The target is V-type ATP synthase subunit F from Urinicoccus.

Target sequence: MRSLALTDNRDILTGLRMAGIEGVLCGNEESLRDEFHRALANDKVGLIILTTRGFYALEEEVIDVKMHRASPLIVTIPEIDGHMDQDFILKYIQESIGIGMKDDAKE

Starting binder sequence: MSEEIRELARAFARALRERAEREGDPELRRVYDYGFRVIDEFLEETEERGSPASQWLVEMILKSMMGEILRLIRRAAQ

Modelled complex:
Amino acid sequence: MRSLALTDNRDILTGLRMAGIEGVLCGNEESLRDEFHRALANDKVGLIILTTRGFYALEEEVIDVKMHRASPLIVTIPEIDGHMDQDFILKYIQESIGIGMKDDAKE
Amino acid sequence: MSEEIRELARAFARALRERAEREGDPELRRVYDYGFRVIDEFLEETEERGSPASQWLVEMILKSMMGEILRLIRRAAQ
């Protein structure tokens, strides 16, 4: 199972490639759509990584895939500063893991 | 910092595998098993590669992956 990044952001693509994640530079919406469809047809691709701009360009298709298929997993990362509330995200994940086992997730 | 997110992701993947082993509904079981595999393989592929800057990207992707897997689980349980 392989991960594939599709973005027009060269800096993100470079950083992902240094981490061992393959990616395709998609310079316009048309090439992004073509590469997205190609990735969906490739059963070796288990994770598609989009940026926020890419998500909105493909929005209806991405939502359709997420609603009707278990694979591939499609994730979106921000382009501008990548800031997420780490504490909020971490607490949500920890509570989700612990719901069936423990619910003592208060800071 | 990056070690905390990776450890959380490992724990998340273990929890998914345990749930897959005892889940009777085949659709939910497939989602649990898939979630385990995609996280486990991503951690392995990115374990010893990249700079500190690329590690930050890996962490953001891991957080997004865990969130999306939880969404898939909730949908499959409906």

Every structure and binding outcome here is a computed prediction, not a measurement.

## Candidate 1

Binder Phe42, in helix 2, rests against target Ile21 and Leu47. Is the design predicted to bind worse after p.Phe42Val?

Result: No, it is predicted to bind better, and becomes the running best. Val42 only grazes target Ser3 and Leu47, but binder Arg19 reaches target Met101 and binder Ser54 hydrogen-bonds to the target's Gly15 backbone. Removing the ring may let the binder settle more comfortably.

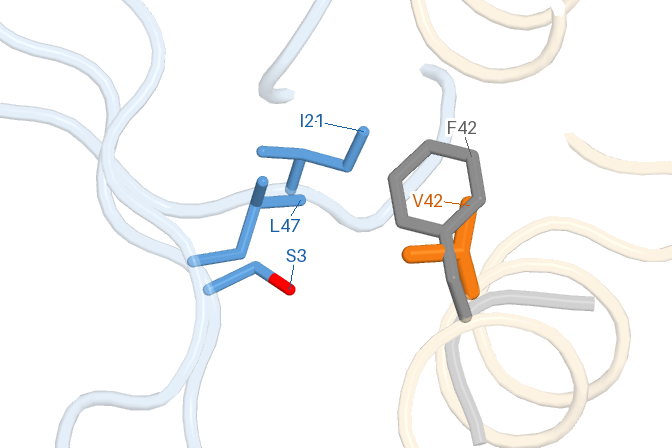
The p.Phe42Val edit, old side chain gray and new orange, with target Ser3, Ile21 and Leu47 in blue. Only one of the repeated predictions is pictured each time, with dashes for its possible hydrogen bonds; some don't hold up in repeat predictions, and the text doesn't count them.

## Candidate 2

Binder Met65, in helix 3, contacts target Leu47 and Leu73. Predict which way p.Met65Ala shifts affinity.

Result: Downward; predicted affinity drops, so methionine stays. Alanine merely brushes target Leu73 and Val75, probably leaving this hydrophobic patch underfilled. The backbone hydrogen bond between binder Gly50 and target Met18 also disappears.

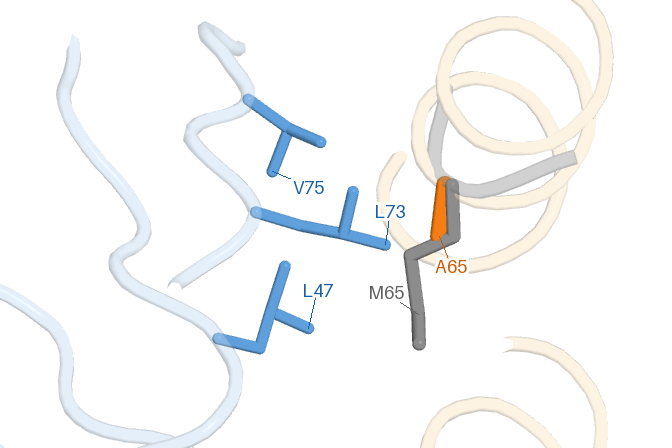
The p.Met65Ala edit beside target Leu47, Leu73 and Val75.

## Candidate 3

Binder Tyr34, in helix 2, touches target Met1, Ser71 and Leu73 and hydrogen-bonds to the target backbone at Gly46 and Leu73. Would you say p.Tyr34Ala pushes modelled affinity up or down?

Result: Down, in the model, so tyrosine stays. Alanine just skims target Ala70. Losing both the ring's packing and the hydrogen bonds likely explains the decline.

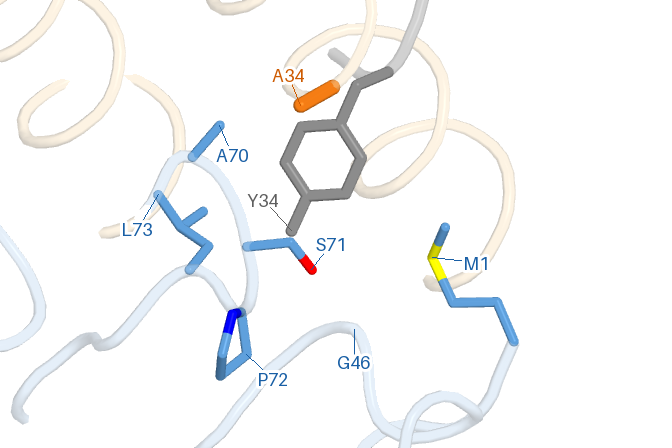
The p.Tyr34Ala edit with target Met1, Gly46, Ala70, Ser71 and Leu73.

## Candidate 4

Binder Arg74, in helix 3, lightly touches target Tyr92. Is predicted binding worse with p.Arg74Phe than in the running best?

Result: Yes, predicted binding is worse, and the edit is dropped. Phenylalanine finds no lasting partner, though so small a contact change explains little.

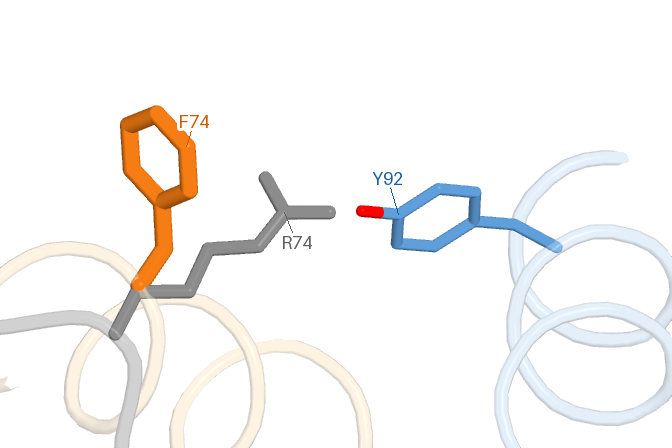
The p.Arg74Phe edit near target Tyr92.

## Candidate 5

Binder Lys63, in helix 3, lies against target Gln86 and Ile93. Predict the direction in which p.Lys63Leu moves affinity.

Result: Upward; computed affinity rises, and the edit joins the running best. Leucine meets target Ile89, Leu90 and Ile93, a nonpolar helix face that probably suits it better than a charged lysine. Binder Met60 also picks up target Met84.

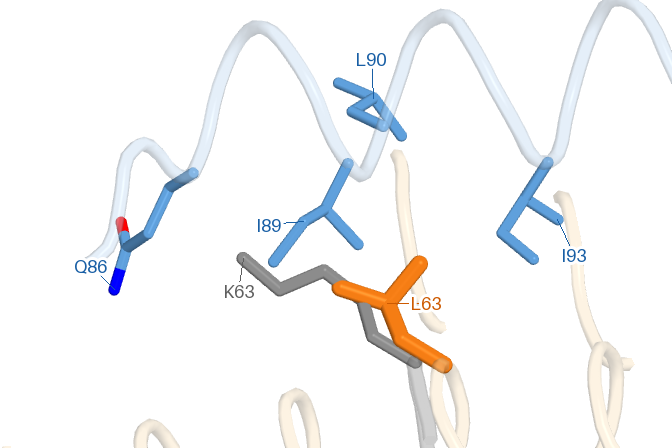
The p.Lys63Leu edit with target Gln86, Ile89, Leu90 and Ile93.

## Candidate 6

Binder Met65 now sits against target Leu47, Leu73 and Val75. In your view, does p.Met65Leu raise or lower predicted affinity?

Result: Neither, it seems, and the running best keeps methionine. Leucine reaches the same residues, suggesting that either sizeable hydrophobic side chain can fill space that alanine cannot.

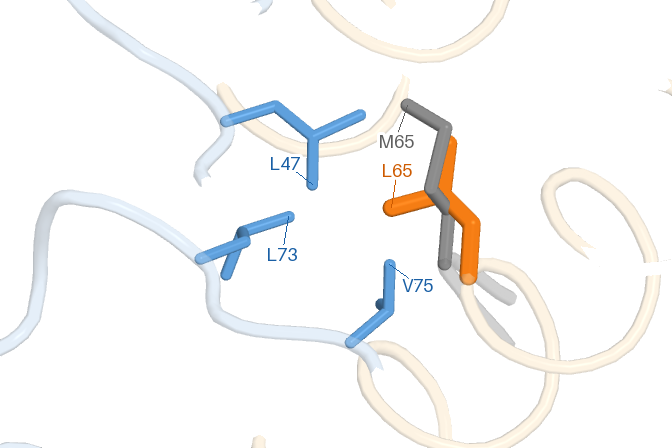
The p.Met65Leu edit beside target Leu47, Leu73 and Val75.

## Candidate 7

Binder Arg49, in the loop between helices 2 and 3, leans on target Ala19. Is p.Arg49Leu expected to make a worse binder than the running best?

Result: Yes, it is expected to bind worse, so arginine stays. Leucine still meets target Ala19, but binder Gly50 loses its backbone bond to target Met18. Arginine may favor the loop shape that bond needs.

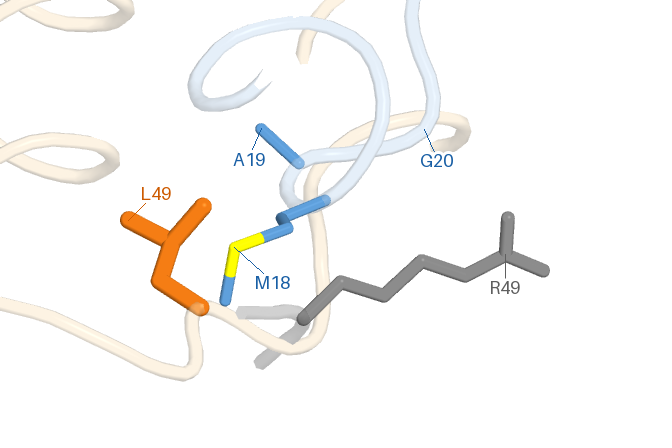
The p.Arg49Leu edit near target Met18, Ala19 and Gly20.

## Candidate 8

Binder Leu8, in helix 1, contacts target Ile93, Gln94 and Ile97. Predict how p.Leu8Val shifts affinity.

Result: In neither direction; predicted affinity is about unchanged, and leucine stays. Valine touches target Leu90 and Gln94, while binder Ile5 regains target Leu90, perhaps offsetting the lost packing.

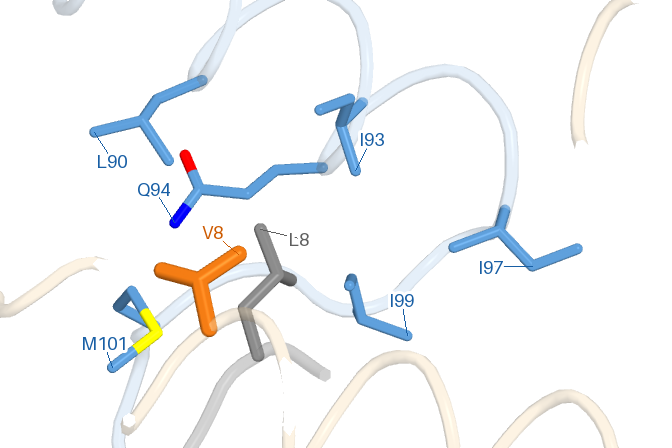
The p.Leu8Val edit with target Leu90, Ile93, Gln94 and Ile97.

## Candidate 9

In binder helix 3, Leu57 nestles against target Ile12, Gly15 and Leu16, while Leu72 grazes target Arg69, Ala70 and Leu73. Do you think p.Leu57Lys with p.Leu72Phe pushes computed affinity up or down?

Result: Far down, by the computation; neither edit is kept. Lys57 retains only target Ile12, while Phe72 meets target Lys66 and Leu73. A charge on a hydrophobic patch is a plausible cause, although the pairing prevents assigning blame.

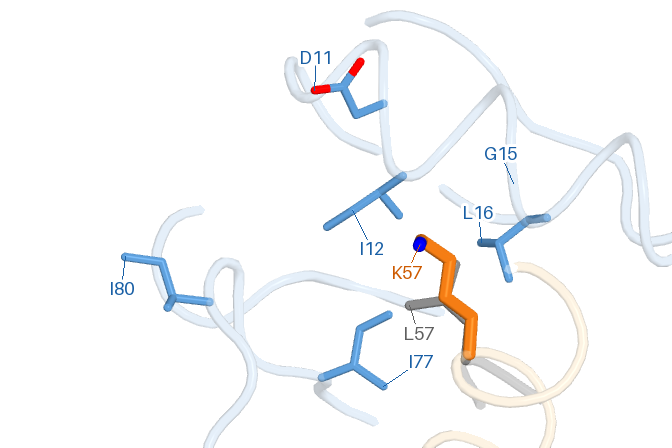
The p.Leu57Lys edit with target Ile12, Gly15, Leu16 and their neighbors.

## Candidate 10

Binder Arg19, in helix 1, hydrogen-bonds to the target's Gly100 backbone, and binder Met66, in helix 3, touches target Ile93. Do p.Arg19Glu and p.Met66Ala together worsen modelled binding?

Result: Yes, modelled binding is worse, and both are discarded. Glu19 only brushes target Ile99, and Ala66 meets target Tyr92 and Ile93. The binder shifts, and its Tyr34 trades backbone bonds to target Gly46 and Leu73 for one to Ile74. That rearrangement may be costly, and either edit could cause it.

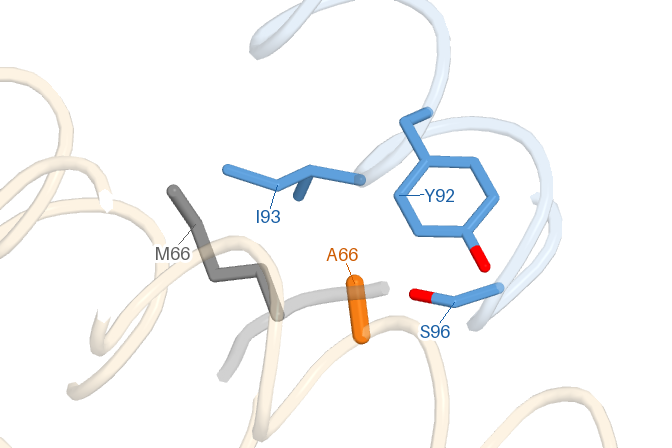
The p.Met66Ala edit near target Tyr92, Ile93 and Ser96, with the old binder overlaid on the new pose.

## Candidate 11

Binder Thr46, in helix 2, contacts target Ile21. Predict where p.Thr46Leu takes affinity.

Result: Downward; predicted affinity drops sharply, so threonine stays. Leucine still touches target Ile21, but binder Gly50 loses its bond to target Met18, and binder Met65 leaves target Val75. The extra bulk may push the neighboring loop away.

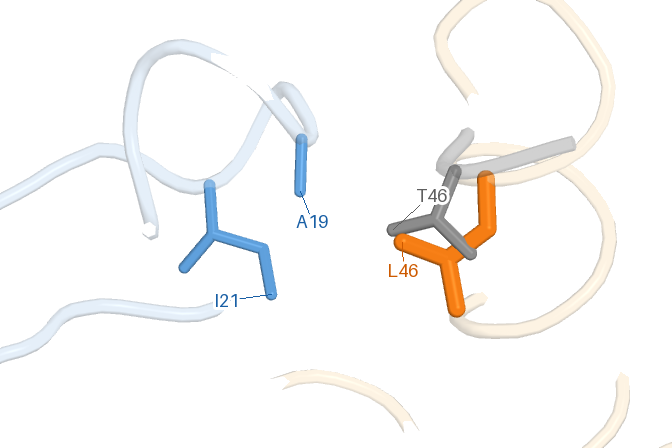
The p.Thr46Leu edit beside target Ala19 and Ile21.

## Candidate 12

Binder Arg49 rests on target Ala19, while binder Arg75, in helix 3, skims target Lys66 and Met67. Would you expect p.Arg49Tyr with p.Arg75Lys to push affinity up or down?

Result: Far down, in the prediction; both are dropped. Lys75 keeps the same faint contacts, whereas Tyr49 has no stable partner and binder Gly50 loses its bond to target Met18. This points toward the loop edit without isolating it.

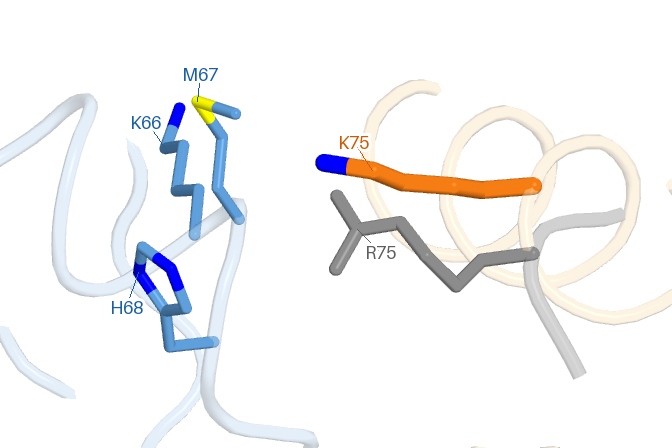
The p.Arg75Lys edit near target Lys66, Met67 and His68.

## Candidate 13

Binder Leu57 covers target Ile12, Gly15 and Leu16. Is the design predicted to bind worse than the running best after p.Leu57Ala?

Result: Yes, far worse in the prediction, so leucine stays. Alanine scarcely reaches target Leu16 and Ile77, and binder Ser54 loses hold of target Gly15 and Ala19. Leucine's nonpolar bulk seems to anchor this end of helix 3.

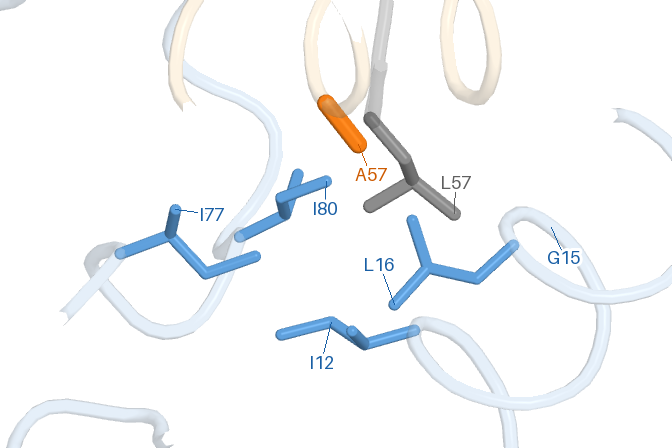
The p.Leu57Ala edit with target Ile12, Gly15, Leu16 and Ile77.

## Candidate 14

Binder Arg49 contacts target Ala19 from the loop. Predict which way p.Arg49Glu moves affinity.

Result: Downward; computed affinity falls steeply, and the edit is rejected. Glutamate only grazes target Met18, whose backbone bond to binder Gly50 is lost again. Loop disruption is the likely common thread, perhaps aggravated here by charge reversal.

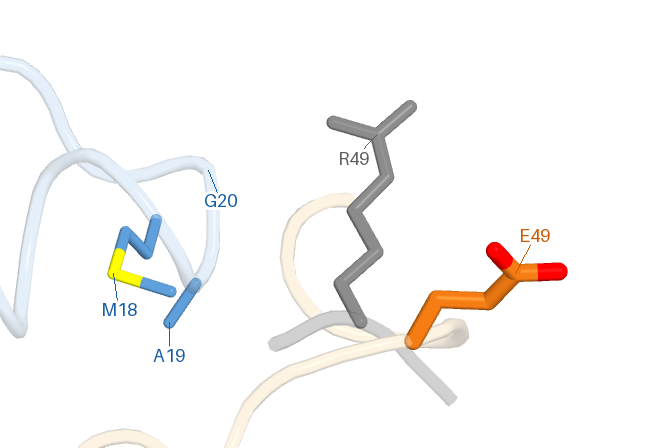
The p.Arg49Glu edit near target Met18, Ala19 and Gly20.

## Candidate 15

The binder's N-terminal Met1 brushes target Gln86, and its Ile61, in helix 3, contacts target Ile49. In your opinion, does p.Met1Ser with p.Ile61Val send modelled affinity up or down?

Result: Up, in the model; both edits enter the running best. Ser1 makes no lasting contact, while Val61 touches target Ile49 and Ile77. Binder Arg74 gains packing against target Tyr92 and a hydrogen bond to target Ser96. Valine may seat the helix more snugly, but neither edit can be credited alone.

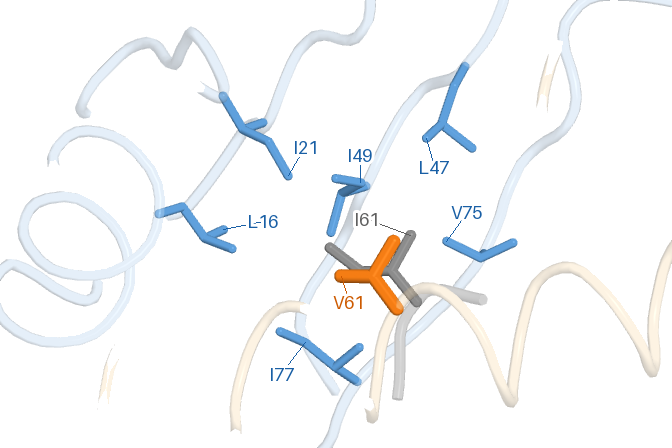
The p.Ile61Val edit among target Leu16, Leu47, Ile49, Val75 and Ile77.

## Candidate 16

Binder Ser64, in helix 3, touches target Val75 and hydrogen-bonds to the target's Thr76 backbone. Is predicted binding worse after p.Ser64Ala?

Result: No, it is predicted to be about the same, and serine stays. Alanine keeps the contact with target Val75 without the hydrogen bond, suggesting that this bond adds little overall.

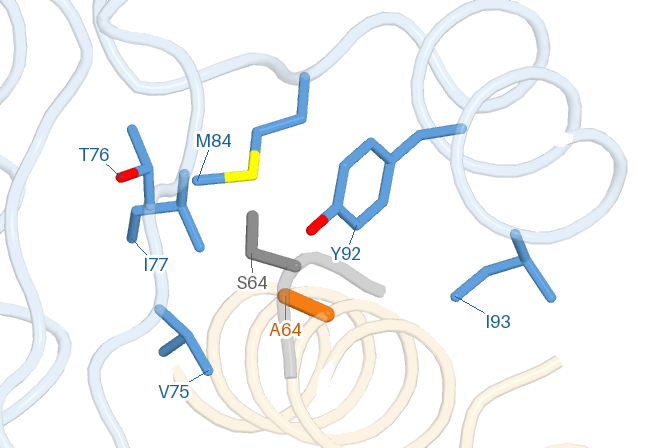
The p.Ser64Ala edit beside target Val75, Thr76 and Ile77.

## Candidate 17

Binder Thr46 now contacts target Ala19 and Ile21, and binder Trp56, in helix 3, grazes target Gln86. Predict how p.Thr46Ser with p.Trp56Arg shifts affinity.

Result: Neither way; modelled affinity is about unchanged, and neither edit is adopted. Ser46 just reaches target Ala19, and Arg56 has no steady partner. Serine probably avoids the crowding suspected with leucine, and new contacts from binder Leu8 and Phe12 to target Leu90 and Ile93, respectively, may compensate for lost packing.

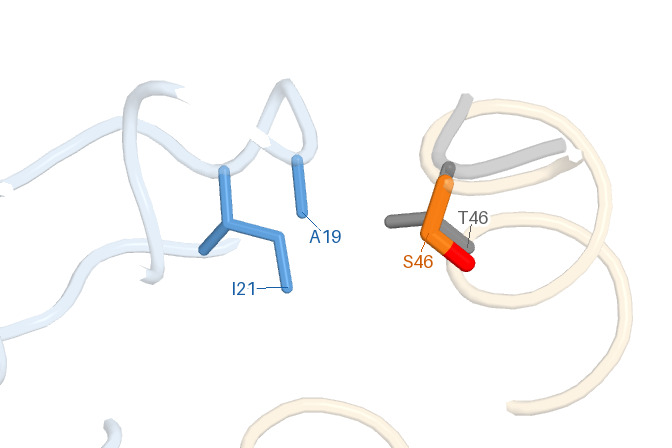
The p.Thr46Ser edit beside target Ala19 and Ile21.

## Candidate 18

Binder Met60, in helix 3, lies against target Ile77, Met84 and Gln86. Would you say p.Met60Glu pushes predicted affinity up or down?

Result: Down, by the prediction, so methionine stays. Glutamate touches target Ile77 and Pro78, nonpolar neighbors that probably offer its charge little in return for shedding water.

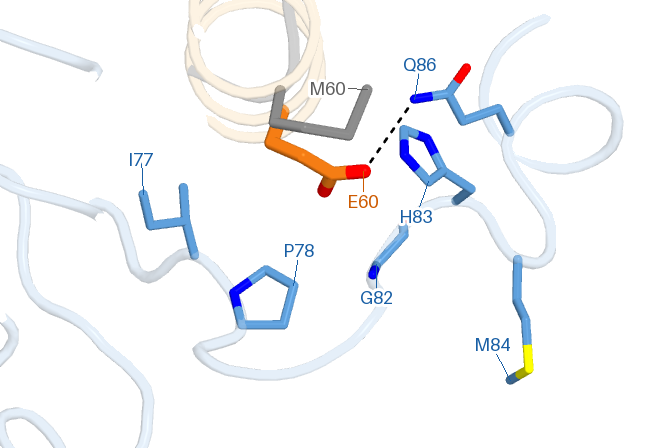
The p.Met60Glu edit with target Ile77, Pro78, Met84 and Gln86.

## Candidate 19

In binder helix 3, Met66 touches target Ile93, while Glu68 contacts target Leu73 and both presses against and forms a salt bridge with target Lys66. Is p.Met66Ile with p.Glu68Asp expected to make a worse binder than the running best?

Result: Yes, it is expected to bind worse, and both edits are dropped. Ile66 has no stable target contact. Asp68 keeps the salt bridge and target Leu73 but loses its packing against target Lys66. Shorter reach at either position could be responsible.

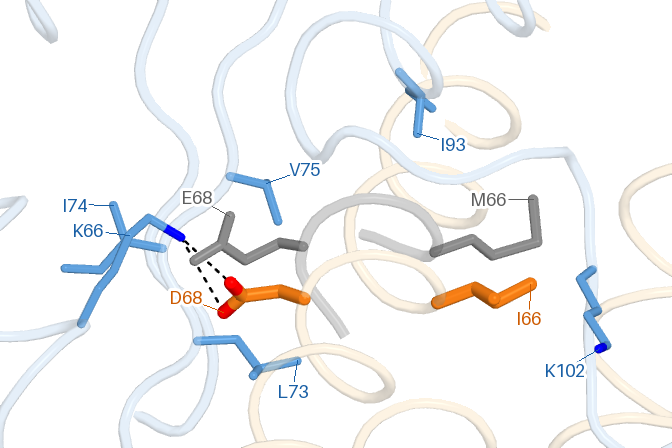
The p.Glu68Asp and p.Met66Ile edits with target Lys66, Leu73 and Ile93.

## The overall best

Candidate 15, carrying p.Met1Ser, p.Phe42Val, p.Ile61Val and p.Lys63Leu, is the overall best and is predicted to bind far better than the starting design.

Final binder sequence: SSEEIRELARAFARALRERAEREGDPELRRVYDYGFRVIDEVLEETEERGSPASQWLVEMVLLSMMGEILRLIRRAAQ

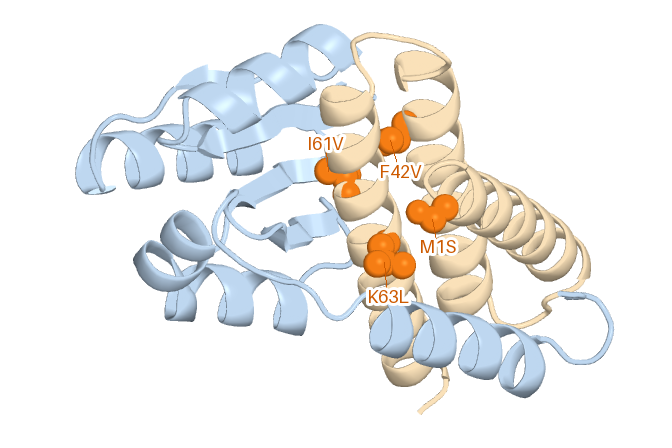
The whole final complex, target pale blue and binder pale orange, with side chains that differ from the start as orange spheres.

## What this target wants

The predictions favor a binder whose helix 3 lays nonpolar side chains across the target's hydrophobic surface: Leu57 against target Ile12 and Leu16, Met60 and Val61 around target Ile77, Leu63 against target Ile89, Leu90 and Ile93, and methionine or leucine at 65 over target Leu47, Leu73 and Val75. They disfavor alanine at binder positions 57 and 65, glutamate at 60 and lysine at 63.

Around that core, they favor binder Tyr34 for its packing and bonds to the target backbone, valine over phenylalanine at 42, and arginine over phenylalanine at 74. Binder Met66 and Glu68 look worth keeping, though that evidence comes from paired edits. Binder positions 8 and 64 tolerate valine and alanine, respectively.

Finally, the predictions favor a small side chain at binder position 46 and arginine at 49, apparently to preserve the backbone bond from binder Gly50 to target Met18. Avoid disturbing that loop: every candidate that loses this bond is predicted to bind worse.